The target is a nuclear transport factor 2 family protein from an Acidimicrobiaceae bacterium, and the binder is a 123-residue nanobody. All structures here are computer models, and every binding effect is predicted from them rather than measured.

Target sequence: MDDSTPSAHRSPDADWLAIVRLTHDYCWAIDTRKWEALRNVFHPDVDADLAAGAPVHGVEAVIDLISSVLGGLDASQHMVNTHQISIDGNTATGRCSVLAQHVRRGTEGGSKFLFAGWYDDEYRYGPHGWRITRRRIVPKWTDGNRAVISG

Starting nanobody: QVQLVESGGGLVQAGGSLRLSCAASGFTSRPLYDGWYRQAPGKEREFVAAIFLLSGRTYYADSVKGRFTISRDNAKNTVYLQMNSLKPEDTAVYYCAVLAPDETTVNLLEFYWGQGTQVTVSS

Predicted starting complex, target first:
Amino acid sequence: MDDSTPSAHRSPDADWLAIVRLTHDYCWAIDTRKWEALRNVFHPDVDADLAAGAPVHGVEAVIDLISSVLGGLDASQHMVNTHQISIDGNTATGRCSVLAQHVRRGTEGGSKFLFAGWYDDEYRYGPHGWRITRRRIVPKWTDGNRAVISG
Amino acid sequence: QVQLVESGGGLVQAGGSLRLSCAASGFTSRPLYDGWYRQAPGKEREFVAAIFLLSGRTYYADSVKGRFTISRDNAKNTVYLQMNSLKPEDTAVYYCAVLAPDETTVNLLEFYWGQGTQVTVSS
């Protein structure tokens, strides 16, 4: 049942830092187009609401969705910060703010679209470390040309 | 305006088959995801199957794997759900869903839903 072989140094502070790194790994994976690396970020059974009002289930479907939205862009840059994380053993909840710039050159109306909001996340510690089991993107404001995302 | 029109529901005996169709129109942005969801009385709406436009990949709920097949006719802008080896537990209202970029300032993407078609599987 408990097949974690914890490092001798697992602690609440170490867990907090590991979860923050997980959210940074998400940003690097998507901004460098390393879609496969998202399997090291999301739990296989993840539910993710990517600012659509309802979740998509499963890591493979979530990767497909993220790459469908971002894959055609010339650039993206996701910056996350201001983390709040509550850890309870092998589970955690948290949130972090996001600013995400998107660039598609040649888009009529302007080449940039900025999204601002936060991620509301749930996490679980398992055999391969912490993973995101639930993500909800909460939009707050945007700037620029939405056609950059919508095509 | 966006319209999703389902058809193909009905009453069928256990072990039988049905083919659902969903014709989509009125999108100004390219859809990303076509799916089928279902809702039995007194239960929450649940995922059944999906197909992504760009990748062509398909995804299924565990309860329907091997029995249901989702497909899409891009020329007709129509998504299908072939439902084989039906069981009484498959009885529900089936909803077509399309996920596409949102043209408003509230969400990045939006799910658009059909009105639903009833599937009843008798034992």

Residues are numbered sequentially along each chain, without an antibody numbering scheme. The nanobody's CDR2 lies against a target helix: Phe52 rests on it, while Ser55, Arg57 and Tyr59 make polar contacts with target Asp64. In CDR3, Asn107, Leu108, Leu109 and Phe111 line the target loop around Ala51, and Leu108 also reaches target Phe113 and Phe115. Each trial edits the best design so far, called the reference.

## Trial 1: Positions 102 and 107

Problem: Suppose CDR3 carries D102S and N107F. Does the nanobody become a poorer binder?

Solution: No, it is predicted to be about as good. Phe107 keeps asparagine's contacts and adds target Ala52 and Pro139, while binder Leu32 leaves target Leu65. Position 102 only grazes target Arg146 either way. The starting design remains the reference.

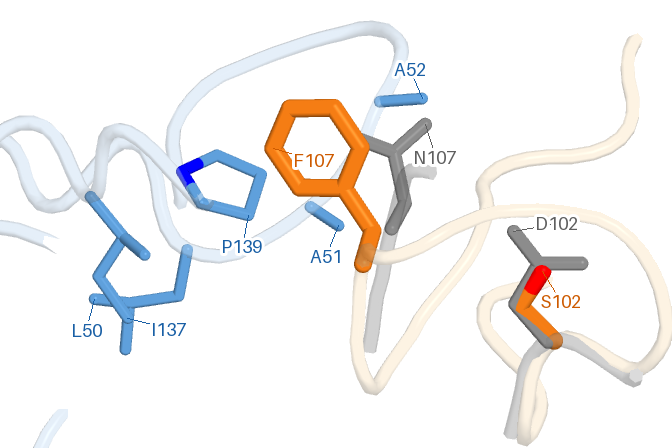
N107F and D102S near target Ala51, Ala52 and Pro139, with old side chains gray, new ones orange and target residues blue. Dashes in these pictures mark polar contacts in a single prediction; only those that persist from model to model count as bonds in the text.

## Trial 2: Positions 54 and 108

Problem: Where does the variant with L54R in CDR2 and L108G in CDR3 land relative to the reference?

Solution: Above it, in the prediction. Position 54 only brushes target Ser68, before and after. Glycine gives up leucine's hold on target Ala51, Phe113 and Phe115, but its neighbours adjust: Asn107 reaches target Phe115, and Phe111 gains a backbone hydrogen bond with target Ala52. Glycine's flexibility may let the loop settle, though neither edit is tested alone. Both enter the reference.

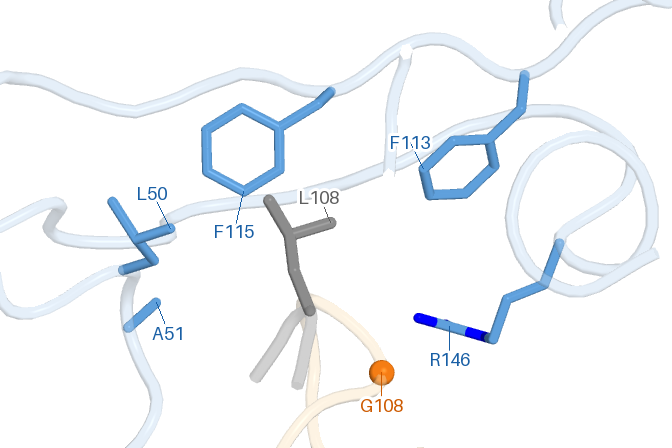
L108G beside target Ala51, Phe113, Phe115 and Arg146.

## Trial 3: Positions 55 and 99

Problem: Following S55Y in CDR2 and L99K in CDR3, how does binding compare with the reference?

Solution: It is predicted to be far worse, and the model cannot place the nanobody reliably. In the reference, Ser55 hydrogen-bonds to target Asp64 and Leu99 rests on target Leu65. A bulky ring at the first site or a charge at the greasy second could be responsible. Neither edit is kept.

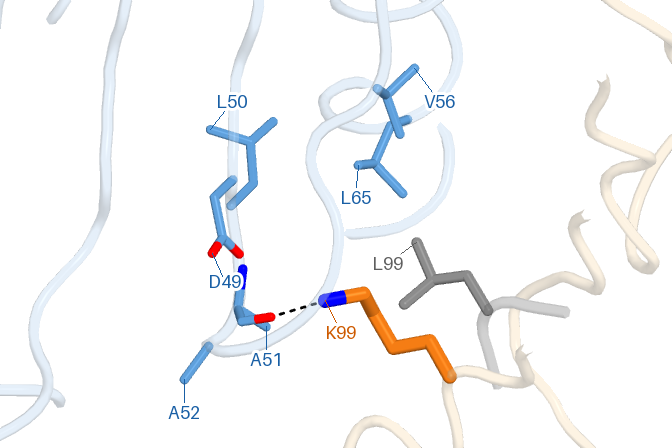
L99K with target Leu50, Val56 and Leu65.

## Trial 4: Positions 106 and 108

Problem: What are V106A and G108Q, both in CDR3, likely to do to binding?

Solution: Likely diminish it. Gln108 reaches target Phe113, Phe115 and Ile149, but binder Asn107 loses target Phe115, and Phe111 loses its backbone bond. Ala106 still touches target Pro139 but drops valine's backbone bond to target Arg146. A side chain at 108 may displace its neighbours. The reference stands.

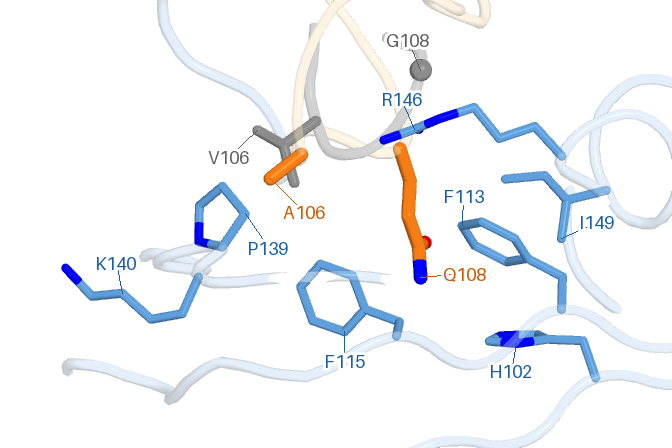
V106A and G108Q near target Phe113, Phe115, Pro139 and Ile149.

## Trial 5: Positions 59 and 106

Problem: Suppose Y59A in CDR2 joins V106T in CDR3. Does binding suffer?

Solution: Yes, severely, the model predicts. Tyr59 covers target Glu60, Ala61 and Asp64 and hydrogen-bonds to the last, whereas alanine reaches only Ala61. The pose shifts, and binder Ser55 also releases Asp64. Thr106 adds contacts along target Lys140 to Thr142, apparently too little to compensate. Both edits are dropped.

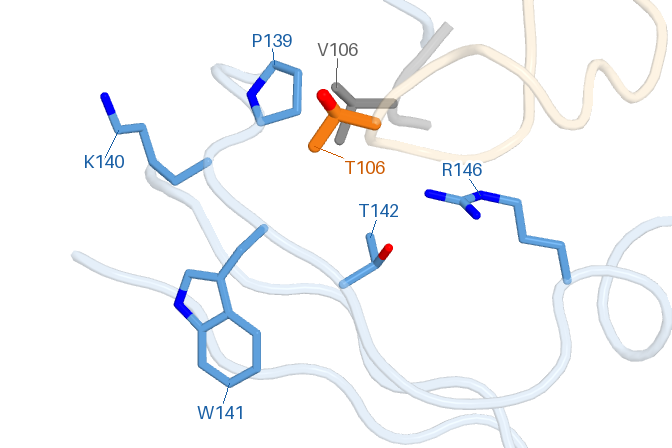
V106T beside target Pro139, Trp141, Thr142 and Arg146.

## Trial 6: Positions 109 and 111

Problem: Where does the CDR3 variant with L109G and F111M land?

Solution: Far below the reference, by prediction. Phe111 lies across target Ala52, Ala54 and Val56, while methionine touches only Ala52 and lacks the backbone bond. Gly109 loses even leucine's faint contact with that loop. A flexible chain probably covers this patch less well than a flat ring. Neither edit stays.

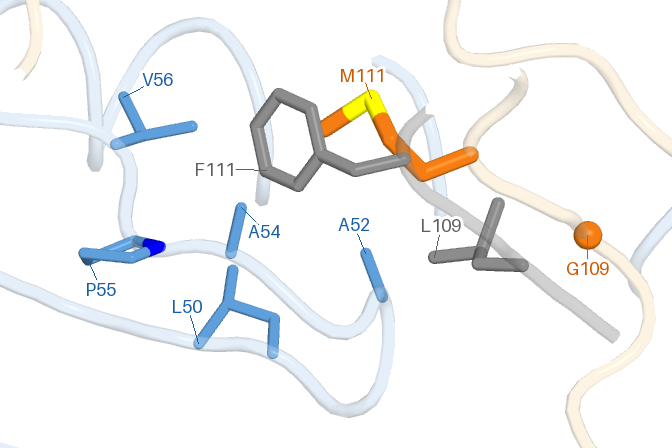
F111M and L109G along target Leu50, Ala52, Ala54 and Val56.

## Trial 7: Positions 57 and 111

Problem: Following R57P in CDR2 and F111Y in CDR3, how does the binder compare?

Solution: It is expected to bind far worse. Proline cannot make arginine's salt bridge to target Asp64, and binder Ser55 loses its bond there too. Tyr111 hydrogen-bonds to the backbone of target Ala54 but leaves Ala52 and Val56. With both regions disturbed, the cost cannot be assigned to one edit. The reference is unchanged.

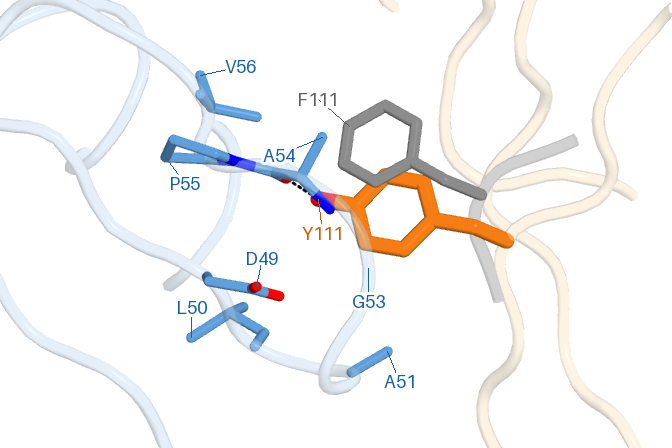
F111Y near target Ala51, Gly53, Ala54 and Val56.

## Trial 8: Positions 55 and 111

Problem: What are S55K in CDR2 and F111L in CDR3 likely to do?

Solution: Likely weaken binding. Lysine might seem a natural partner for target Asp64, yet it finds no lasting contact and serine's hydrogen bond disappears. Leu111 retains only target Ala54, suggesting that hydrophobicity alone does not replace the ring. Both edits are set aside.

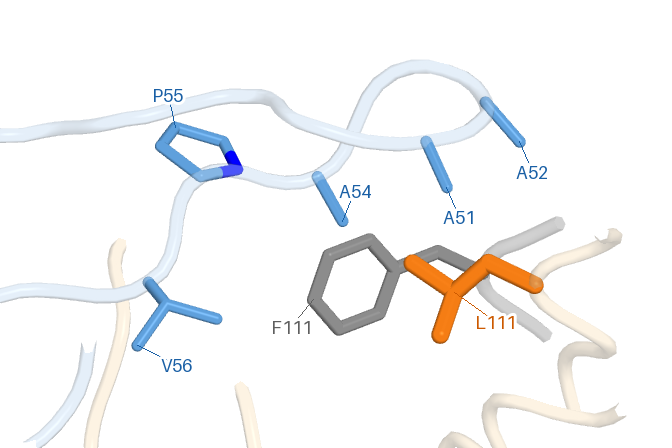
F111L beside target Ala52, Ala54 and Val56.

## Trial 9: Positions 59 and 111

Problem: Suppose Y59Q and F111Y are present together. Is this a poorer binder?

Solution: Yes, a much poorer one in the prediction, with no trustworthy pose to inspect. Glutamine can hydrogen-bond but lacks the ring that Tyr59 lays on the target helix, and Tyr111 brings a hydroxyl to a largely nonpolar patch. Either might matter, and neither is kept.

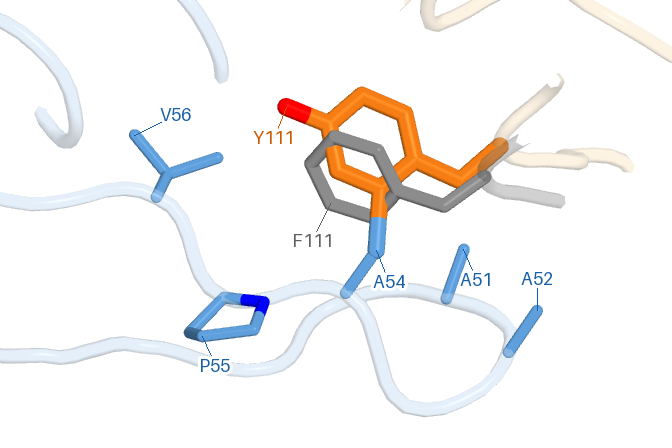
F111Y with target Ala52, Ala54, Pro55 and Val56.

## Trial 10: Positions 52 and 99

Problem: Where does the variant with F52L in CDR2 and L99W in CDR3 land?

Solution: Far below the reference, according to the model. Leu52 keeps target Asp64 and Leu65 but loses Ala61. Trp99 spreads beyond target Leu65 to Leu50, Ala51 and Val69, while binder Asn107 and Phe111 lose their hydrogen bonds to the target loop. The larger ring may crowd CDR3 out of position. The reference holds.

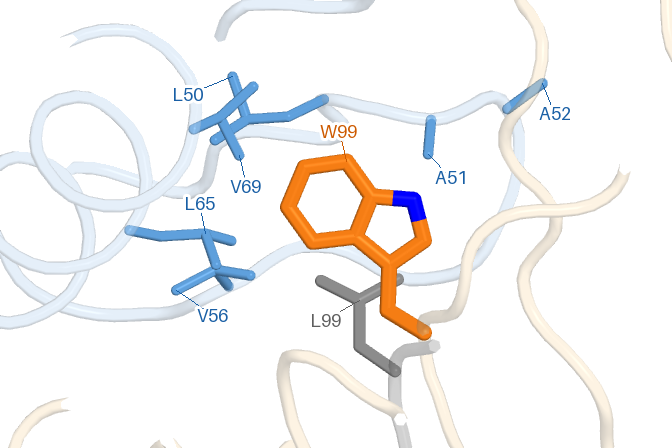
L99W among target Leu50, Ala51, Leu65 and Val69.

## Trial 11: Positions 52 and 55

Problem: Following F52L and S55E, both in CDR2, how does binding compare?

Solution: It is predicted to be far worse. Glu55 replaces a hydrogen bond to target Asp64 with a nearby negative charge, which probably repels it. Leu52 this time loses target Leu65, again covering less helix than phenylalanine. Neither edit goes forward.

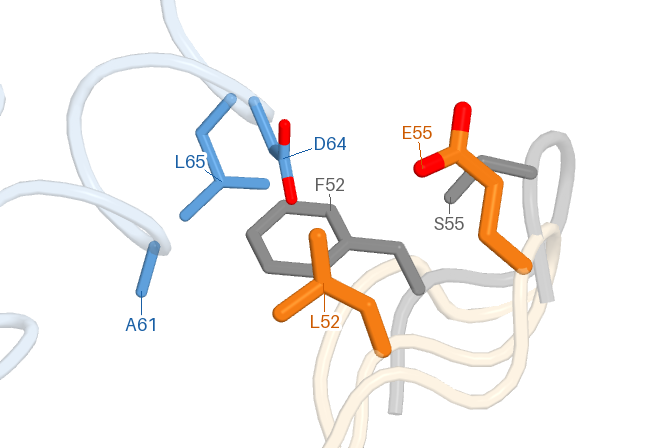
F52L and S55E facing target Ala61, Asp64 and Leu65.

## Trial 12: Positions 110 and 111

Problem: What are E110S and F111Y in CDR3 likely to do to binding?

Solution: Likely reduce it. Glu110 only skims target Ala52, and serine makes no lasting contact. Tyr111 again bonds to the backbone of target Ala54 while giving up Ala52 and Val56. That looks like a poor trade, although E110S could contribute. The reference stays.

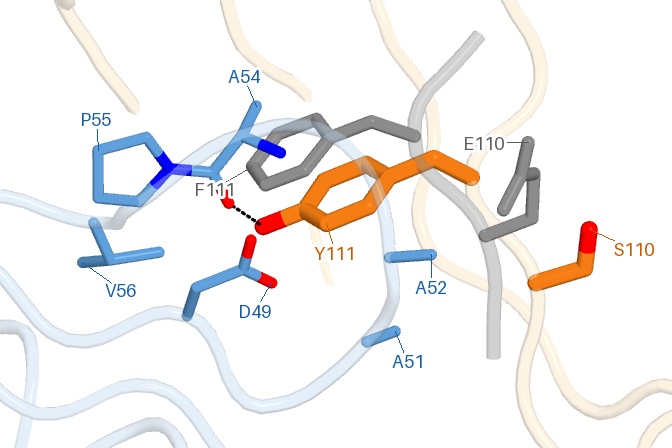
F111Y and E110S near target Ala52, Ala54 and Val56.

## Trial 13: Positions 102 and 107

Problem: Suppose D102S and N107F return, now alongside Arg54 and Gly108. Does the nanobody become a poorer binder?

Solution: No, it is predicted to be a better one. Phe107 gives up asparagine's hydrogen bonds to the target backbone but nestles among target Ala51, Phe115, Ile137 and Ile149. Binder Val106 gains target Phe113 and Phe115, while Ser102 merely grazes target Arg146.

In trial 1, where this pair made little difference, Leu108 occupied target Phe115 and Ile149. Its removal plausibly leaves room for the ring. Both edits join the reference.

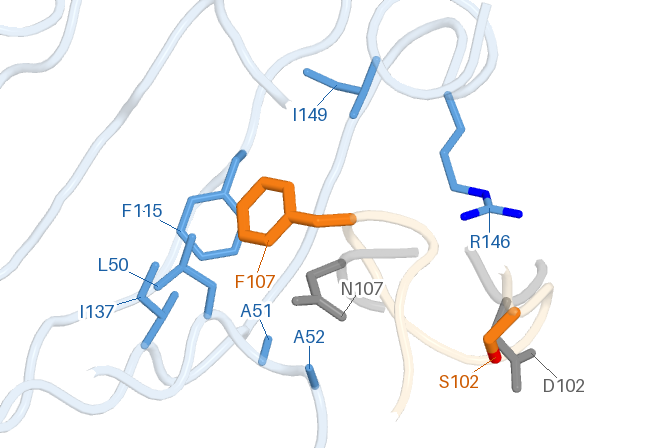
N107F and D102S with target Ala51, Phe115, Ile137, Arg146 and Ile149.

## Trial 14: Positions 101 and 111

Problem: Where does the CDR3 variant with P101L and F111W land?

Solution: Below the reference, in the model. Leu101 reaches target Ser150, where proline has no steady contact. Trp111 moves toward target Ala51 and Gly53, abandoning Ala52, Pro55, Val56 and the backbone bond. The bigger ring seems to fit less well. Neither edit is retained.

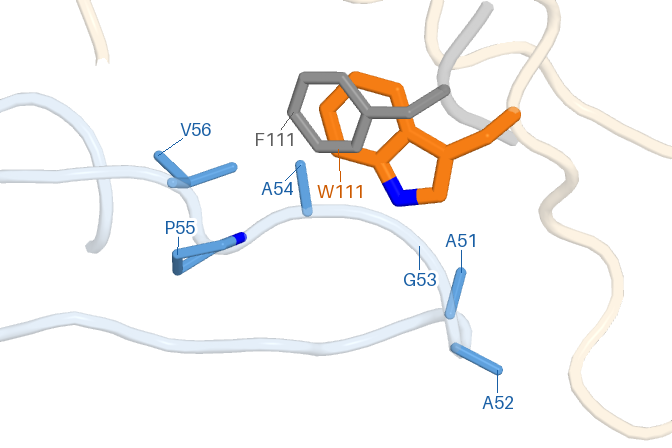
F111W along target Ala51, Ala52, Gly53, Ala54 and Val56.

## Trial 15: Positions 102 and 108

Problem: Following S102D and G108A in CDR3, how does the binder compare?

Solution: It is expected to bind worse. Asp102 loses serine's faint touch on target Arg146. Ala108 gains packing on target Arg146 and Ile149, but binder Phe107 loses target Ile137, and Val106 loses target Phe113. Even a methyl group may unsettle these neighbours, though the reversal at 102 could also matter. The reference is unchanged.

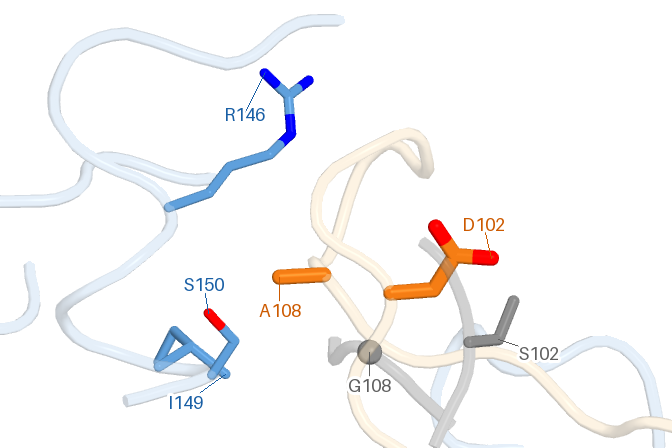
G108A and S102D near target Arg146, Ile149 and Ser150.

## What this target wants

The best design comes from trial 13 and carries L54R, D102S, N107F and L108G. It is predicted to bind far better than the start, with a confidently modelled interface.

Final nanobody: QVQLVESGGGLVQAGGSLRLSCAASGFTSRPLYDGWYRQAPGKEREFVAAIFLRSGRTYYADSVKGRFTISRDNAKNTVYLQMNSLKPEDTAVYYCAVLAPSETTVFGLEFYWGQGTQVTVSS

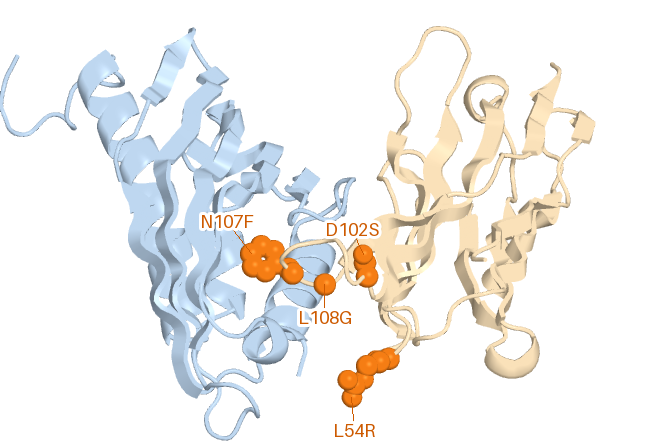
The whole final complex, with the target pale blue, the binder pale orange and side chains that differ from the start as orange spheres.

Because edits come in pairs, individual preferences are inferences. At the target helix, the predictions favor aromatic Phe52 and Tyr59, a positive Arg57 facing target Asp64, and the moderately sized, nonpolar Leu99 on target Leu65. Small, polar serine fares best at binder position 55, even though its hydrogen bond is not evident in the final model.

In CDR3, they favor Phe111 lying across target Ala52 to Val56 with its backbone bond intact. They also favor hydrophobic Val106 and Phe107 on the patch around target Phe115, with glycine at 108 apparently making room. Arg54 and Ser102 accompany the gains without a clear role in the contacts.

The predictions argue against a negative charge beside target Asp64, smaller replacements for the CDR2 rings, charge or extra bulk at binder position 99, and the tested substitutes for Phe111. Above all, they discourage adding contacts at one position at the expense of its neighbours' fit.